# A nanobody against a Paenibacillus woosongensis carrier domain

An isoleucine stood out near the start of a helix in the target, a carrier domain-containing protein from Paenibacillus woosongensis, and the framework of the starting nanobody closed around it. Every complex described here was modelled, and every binding outcome is a prediction from those models, not a measurement.

Target sequence: MDMRRIVLELIEKVLESQNSLNPDENLVDQGLDSIKTIQFIVQLEEKIGITIADDDLLMENFDRIEKIISLIDKNLVK

Starting nanobody: EVQLVESGGGLVQAGGSLRLSCAASGSISSIKRMGWYRQAPGKQRVVVASINSGGSTMYSNSVKGRFTISRDNAKNTVYLQMNSLKPEDTAVYYCWLVLGNGRFYWGQGTQVTVSS

This is the structural model for those sequences.
Amino acid sequence: MDMRRIVLELIEKVLESQNSLNPDENLVDQGLDSIKTIQFIVQLEEKIGITIADDDLLMENFDRIEKIISLIDKNLVK
Amino acid sequence: EVQLVESGGGLVQAGGSLRLSCAASGSISSIKRMGWYRQAPGKQRVVVASINSGGSTMYSNSVKGRFTISRDNAKNTVYLQMNSLKPEDTAVYYCWLVLGNGRFYWGQGTQVTVSS
């Protein structure tokens, strides 16, 4: 499963933007504010069927693609 | 449509406590996450706390350890217990919810003012 592609698609959906997302740059700088981050988290948990652990629910853990993917991998190990 | 009604705001001295409540009603299918954000004059909205249907919580660093979010799923109601309040917590606090499809709804807001 291409988790990176799923994450990118969900972020672009939440941003509701015609602009291409730059996956190597900070997502907050590209419009992913704290409200949109929450919308993303809800859709991610629904899409993948995971529940992100409380200790990992920090805004800074969702400001880069690589952090999000690492967090997903951590929560899939059960 | 979805409606959210906040209550419990007001004026409180620094170091004091305040409890906010928010009841959701309307065409609610499945609420995945509820929470609070705040906005001070001239500043961007910032999520301060949220809670999912299973009780998993999220807090901003600025309020962690001082604020506690809780939820009554039967009443579709969320609460924010705010302790050790500081003047920088002064803002309009908005209750919000997110449905499984990602739709976001928020209320009219309740003013919290913390005096020194």
């Amino acid at each position: 499963m291409d988790m990176r592609r799923i994450v990118l698609e969900l972020i672009e959906k939440v941003l509701e933007s015609q602009n291409s997302l730059n996956p190597d740059e900070n997502l907050v700088d590209q419009g992913l504010d704290s409200i949109k981050t929450i919308q993303f988290i809800v859709q991610l948990e629904e899409k993948i069927g995971i529940t992100i652990a409380d200790d990992d629910l920090l805004m800074e853990n969702f400001d880069r693609i690589e952090k999000i993917i690492s967090l997903i991998d951590k929560n899939l190990v059960k | 449509e979805v409606q959210l009604v906040e209550s419990g705001g007001g004026l409180v001295q620094a170091g004091g406590s305040l409890r906010l409540s928010c009841a959701a009603s309307g065409s609610i299918s499945s609420i995945k996450r509820m929470g609070w954000y705040r906005q001070a004059p001239g500043k961007q909205r910032v999520v301060v706390a949220s809670i999912n249907s299973g009780g998993s919580t999220m807090y901003s660093n600025s309020v962690k350890g001082r604020f506690t979010i809780s939820r009554d799923n039967a009443k579709n109601t969320v609460y924010l217990q705010m302790n050790s309040l500081k003047p920088e917590d002064t803002a309009v606090y908005y209750c919000w919810l997110v449905l499984g499809n990602g739709r976001f709804y928020w209320g009219q807001g309740t003013q919290v003012t913390v005096s020194s």

Numbering runs sequentially along each chain, not by an antibody scheme. The isoleucine, target I35, met binder Y37, R45, V47 and F104. Further along the helix, target I38, Q39, V42 and E46 faced CDR3 and CDR1, while CDR2 reached target D54. Each variant was compared with the parent sequence, the best design up to that point, and all mutations were in the binder.

## CDR3, CDR1 and the target helix

V98->I with G102->D was predicted to preserve the parent's affinity. In CDR3, V98 had rested on target Q39 and V42, and the G102 backbone had hydrogen-bonded to Q39. The variant could not be placed reliably, so its contacts offered no explanation, and the parent was kept.

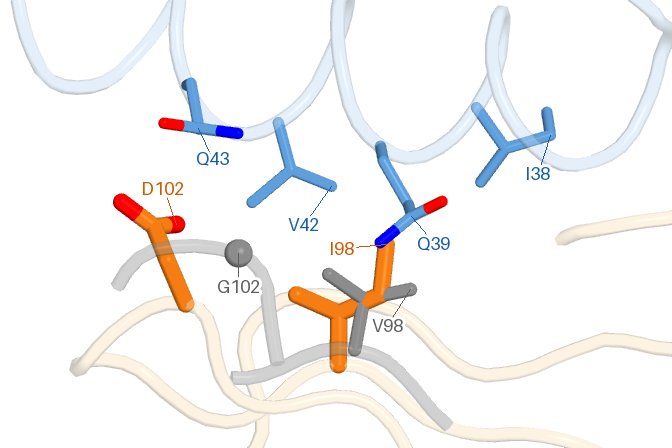
V98->I and G102->D overlaid on the parent's pose near target Q39 and V42, with old side chains in gray, new ones in orange and target residues in blue. Only one of the repeated predictions is pictured each time, with dashes for its possible hydrogen bonds; the text follows the consensus of the predictions, so the two can differ.

For L99->N with F104->E, the predicted change in binding was negligible. CDR3 position 99 only grazed target V42 either way. E104 kept the phenylalanine's contact with target Q39 but lost I35, a poor partner for a carboxylate. Binder R33 gained packing on target I38, perhaps compensating. The parent stayed.

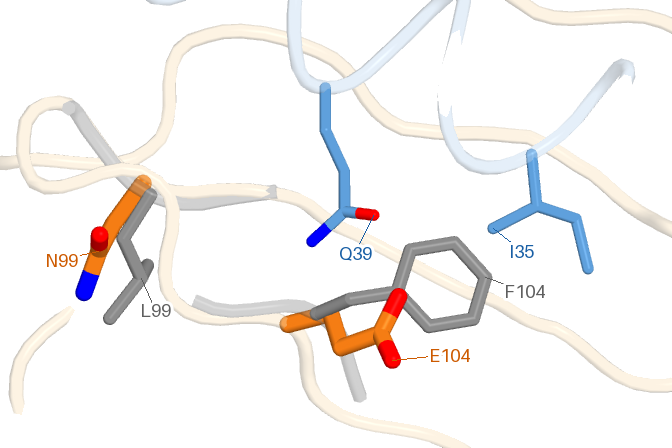
F104->E and L99->N, shown with target I35 and Q39.

With R33->G and N101->Q, the binder was expected to bind about as before. Removing the CDR1 arginine side chain ended its packing on target V42, and CDR3 position 101 brushed target L58 instead of Q43. Because the pose had changed, this said little about R33's value in the original arrangement. Neither mutation was kept.

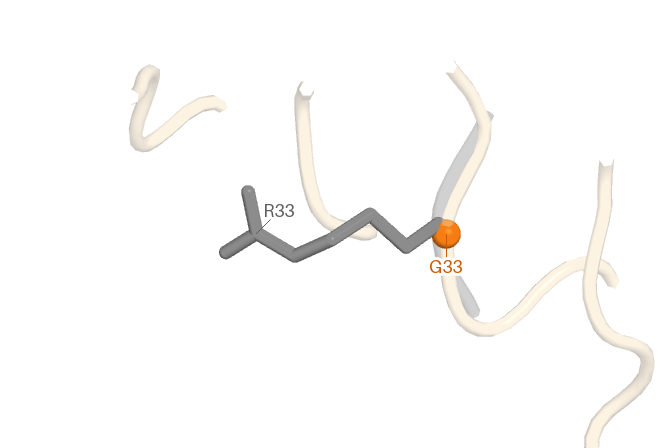
R33->G, with the old binder overlaid on the new pose and no target residue close enough to draw.

## CDR2, CDR1 and the acidic side chains

N52->R was predicted to enhance affinity. The CDR2 asparagine had only skimmed target T51. Arginine formed salt bridges with target E45 and D54 and hydrogen-bonded to the backbone of target I52, while binder W96 gained packing on I35. A long, positive side chain apparently suited this acidic patch, and the variant became the parent.

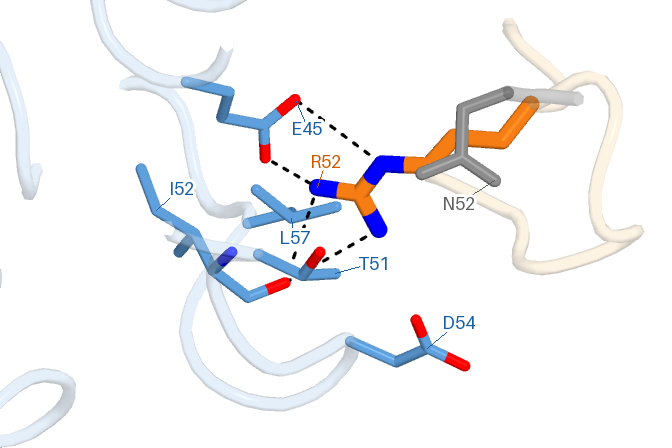
N52->R among target E45, T51, I52 and D54.

The modelled effect of S56->D with T57->H was a decrease in binding. S56 had hydrogen-bonded to target D54, whereas aspartate pressed a like charge against it. Position 57 went from a faint contact with D54 to a backbone hydrogen bond, but binder W96 lost target I35. Repulsion was a plausible cause, though not isolated. The pair was dropped.

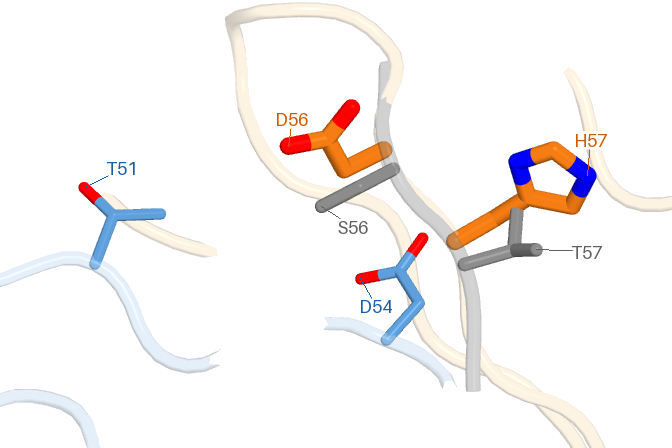
S56->D and T57->H beside target T51 and D54.

Carrying K32->W, the binder was predicted to bind far more loosely. The CDR1 lysine had lain against target V42 and E46 and formed a salt bridge with E46. No dependable pose emerged for tryptophan, so lost charge and added bulk were both possible causes. K32 was retained.

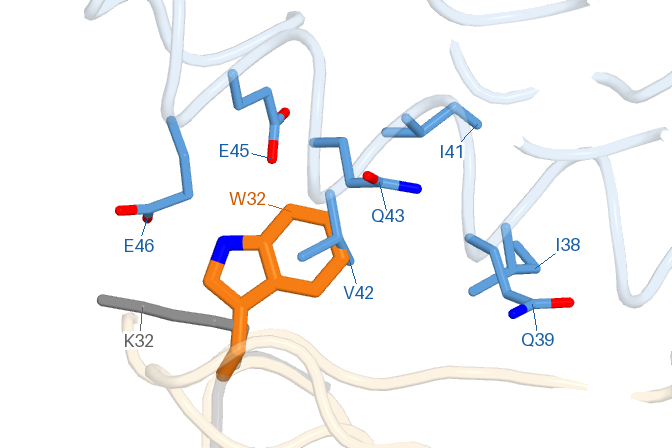
K32->W overlaid on the parent's pose, near target V42, E45 and E46.

S56->K with L99->D was predicted to reduce affinity. The mutations removed the serine that hydrogen-bonded to target D54 and put an acid at a position bordering target V42. Lysine near D54 might have seemed complementary, but the pose was too uncertain to show a pairing or assign blame. The parent stood.

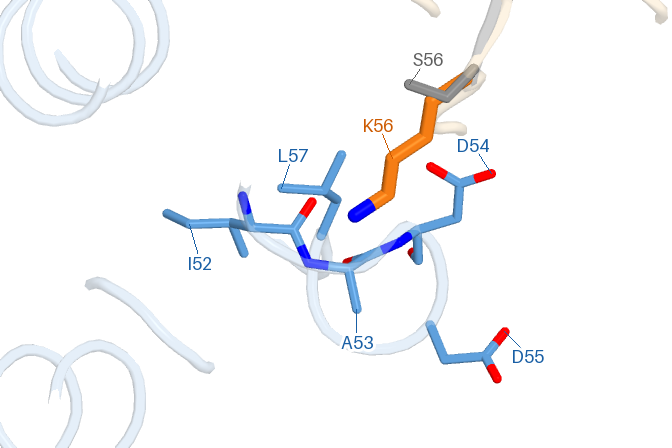
S56->K overlaid on the parent's pose, near target D54, D55 and L57.

## Loop positions around E46 and D54

For I28->L with G100->S, the computed change in binding was an increase. CDR1 position 28 had no consistent target contact before or after. In CDR3, G100 had lightly touched target V42 and E46, and serine now packed against E46. Binder R33 also gained a salt bridge with target D54. The loops may have settled more favorably, though neither mutation could be credited alone. Both were carried forward.

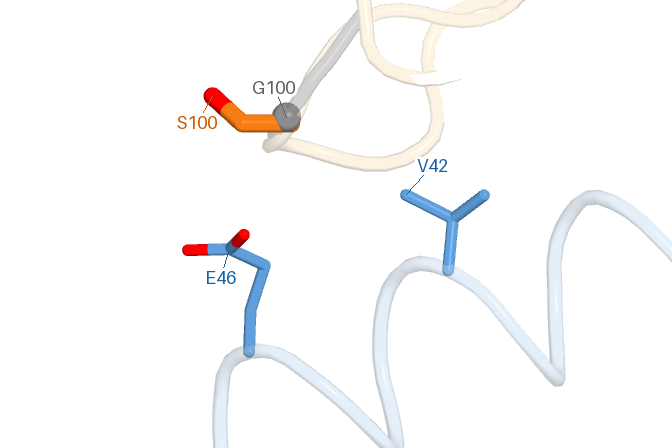
G100->S next to target V42 and E46.

Once M58->S and R103->D were introduced, the binder was predicted to bind more tightly. In CDR2, methionine had leaned on target L57, while the smaller, polar serine sat against target D54. CDR3 position 103 made no lasting contact with either side chain, so the contacts left the source of the gain unclear. This variant became the parent.

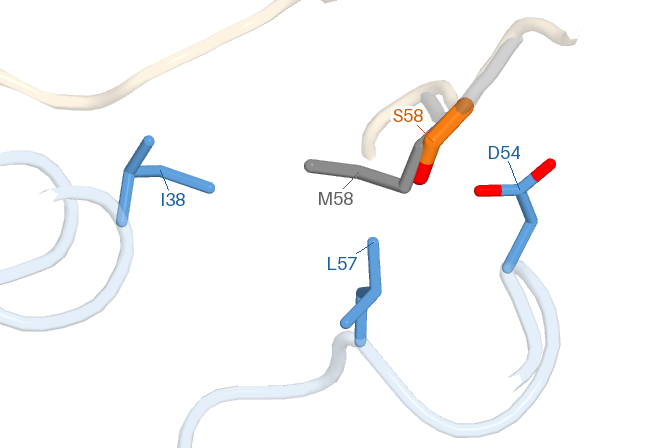
M58->S with target I38, D54 and L57.

S53->T with S58->M was predicted to leave affinity about the same. CDR2 position 53 stayed clear of the target, and the restored methionine touched both target D54 and L57. Position 58 thus seemed to tolerate either residue, hinting that R103->D had contributed to the previous gain. The parent was unchanged.

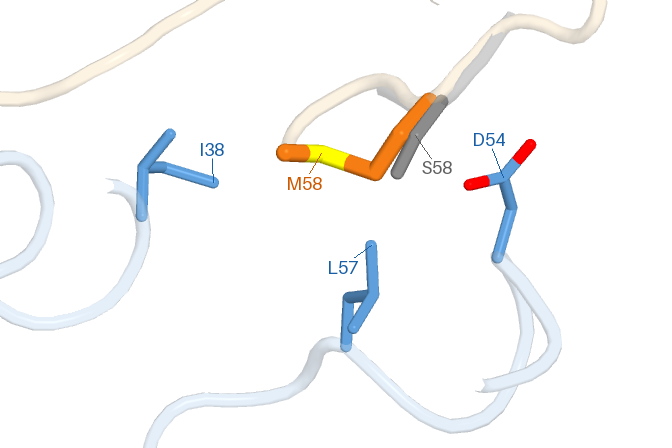
S58->M with target I38, D54 and L57.

## CDR3 along I35, I38 and Q39

The predicted effect of W96->Y was a large decrease in binding. The tryptophan, at the base of CDR3, had covered target I35 and I38. Tyrosine yielded no trustworthy pose. Its smaller ring and polar hydroxyl probably served this hydrophobic surface less well, and W96 stayed.

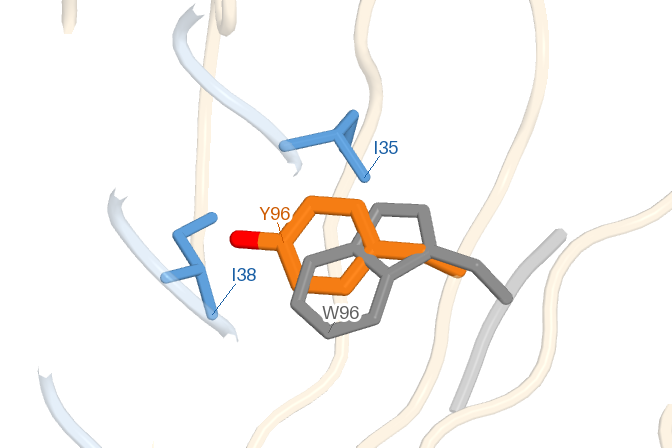
W96->Y beside target I35 and I38.

With S100->N and G102->Q, the binder was expected to bind much more loosely. N100 lost the serine's contact with target E46. Q102 lay against target Q43 and E46, replacing the glycine's backbone hydrogen bond to Q39. Packing was also lost between binder K32 and target E46, binder R33 and target V42, and binder V98 and target Q39. The larger side chains may together have unseated the loops, and both were discarded.

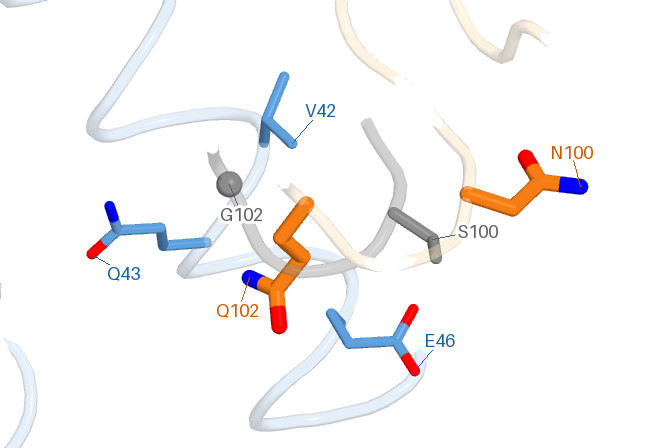
G102->Q and S100->N near target V42, Q43 and E46, with the old binder overlaid on the new pose.

T57->R with W96->M was predicted to reduce affinity. The binder took a different pose, in which R57 lacked even the threonine's slight contact with target D54, and M96 met target V42 instead of I35 and I38. This fitted a preference for tryptophan's broad ring, although T57->R may have contributed. The parent was kept.

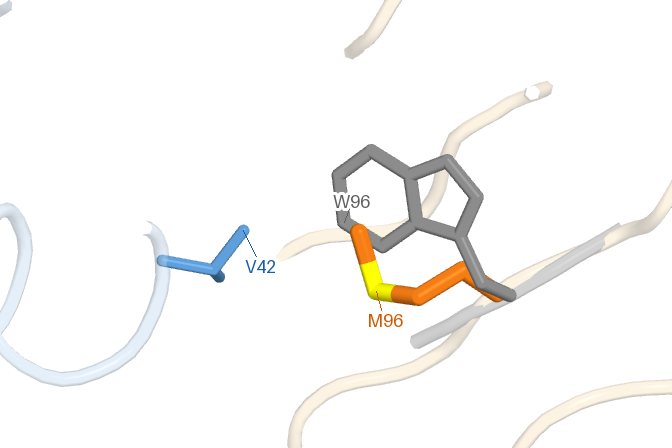
W96->M near target V42, with the old binder overlaid on the new pose.

## CDR2 and the rim of the site

For S56->G with L99->K, the modelled change in binding was an increase. Glycine gave up the hydrogen bond to target D54 and only brushed it, while K99 grazed target V42 as leucine had. The contacts did not explain the gain. Greater CDR2 flexibility or added positive charge near an acidic surface might have helped. Both mutations entered the parent.

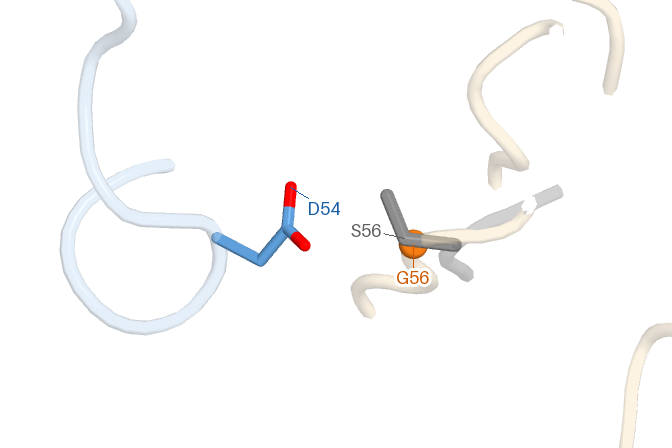
S56->G beside target D54.

Reverted by R52->N and S100->G, the binder was predicted to bind more loosely. N52 retained only a slight contact with target D54, losing the salt bridges to E45 and D54 and the hydrogen bond to target I52. G100 merely skimmed target V42, Q43 and E46. The result agreed with the earlier gain from N52->R alone, and the reversions were dropped.

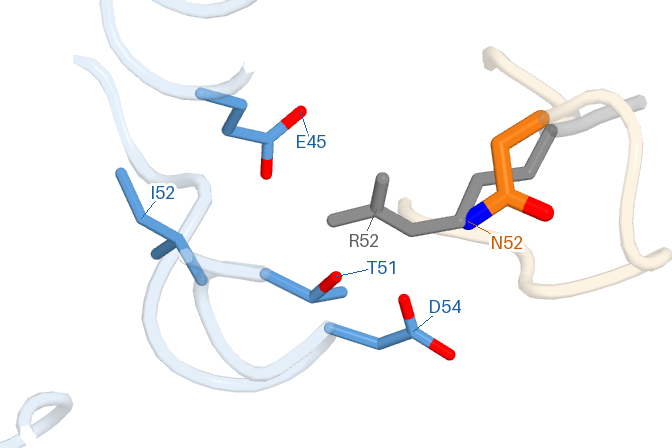
R52->N among target E45, T51, I52 and D54.

S53->T on its own was predicted to preserve affinity. Neither residue engaged the target consistently, so the extra methyl group probably had nothing to meet. The parent kept its serine.

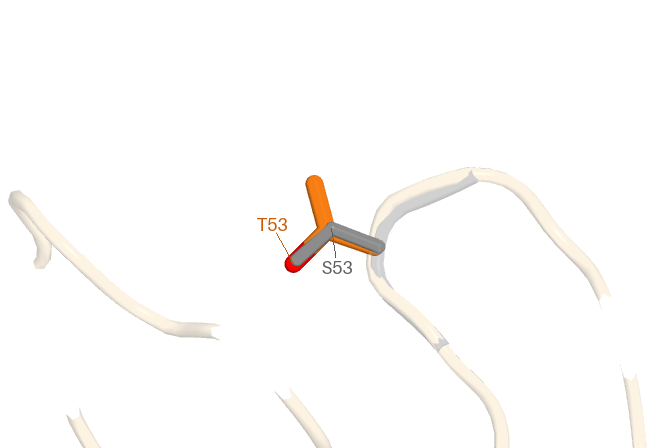
S53->T, with no target residue close enough to draw.

For S30->N, the computed binding was essentially unchanged. This CDR1 position held no stable target contact with either small polar residue, and the mutation was not adopted.

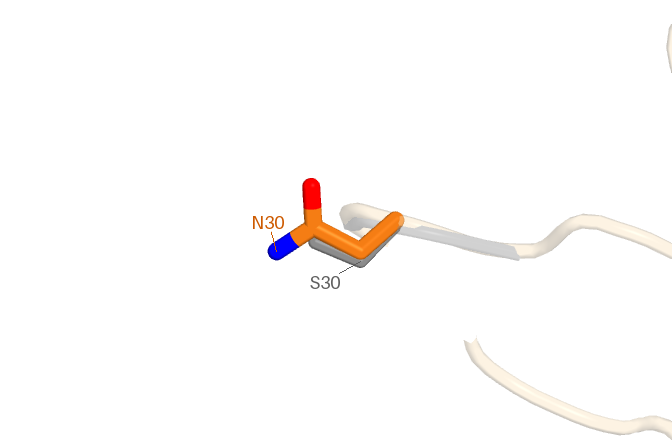
S30->N, with no target residue near enough to appear.

## The whole interface

The best design carried I28->L, N52->R, S56->G, M58->S, L99->K, G100->S and R103->D. It was predicted to bind far better than the starting nanobody, with moderate confidence in its interface.

Final sequence: EVQLVESGGGLVQAGGSLRLSCAASGSLSSIKRMGWYRQAPGKQRVVVASIRSGGGTSYSNSVKGRFTISRDNAKNTVYLQMNSLKPEDTAVYYCWLVKSNGDFYWGQGTQVTVSS

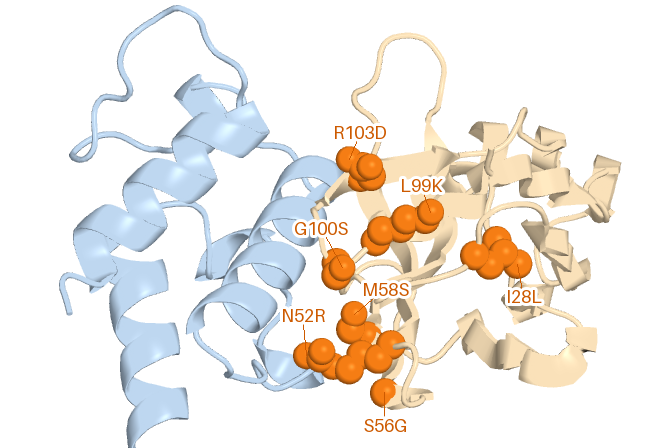
The final complex, with the target in pale blue, the binder in pale orange and side chains that differ from the start as orange spheres.

The predictions favored hydrophobic cover for the target helix and positive charge for the surrounding acids. Binder W96 lay over target I35 and I38, with Y37, V47 and F104 also on I35, and V98 on Q39 and V42. Binder K32 paired with target E46, and R52 with target E45 and D54, while binder R33 and R45 added salt bridges to target D54 and D33, respectively. Single mutations gave the clearest support for lysine at 32, arginine at 52 and tryptophan at 96.

Paired mutations suggested, less firmly, keeping binder positions 56, 100 and 102 small, as glycine, serine and glycine. Binder positions 30, 53 and 58 tolerated the alternatives tried. The predictions argued against replacing K32 or W96, placing an acid against target D54, and enlarging positions 100 and 102 together.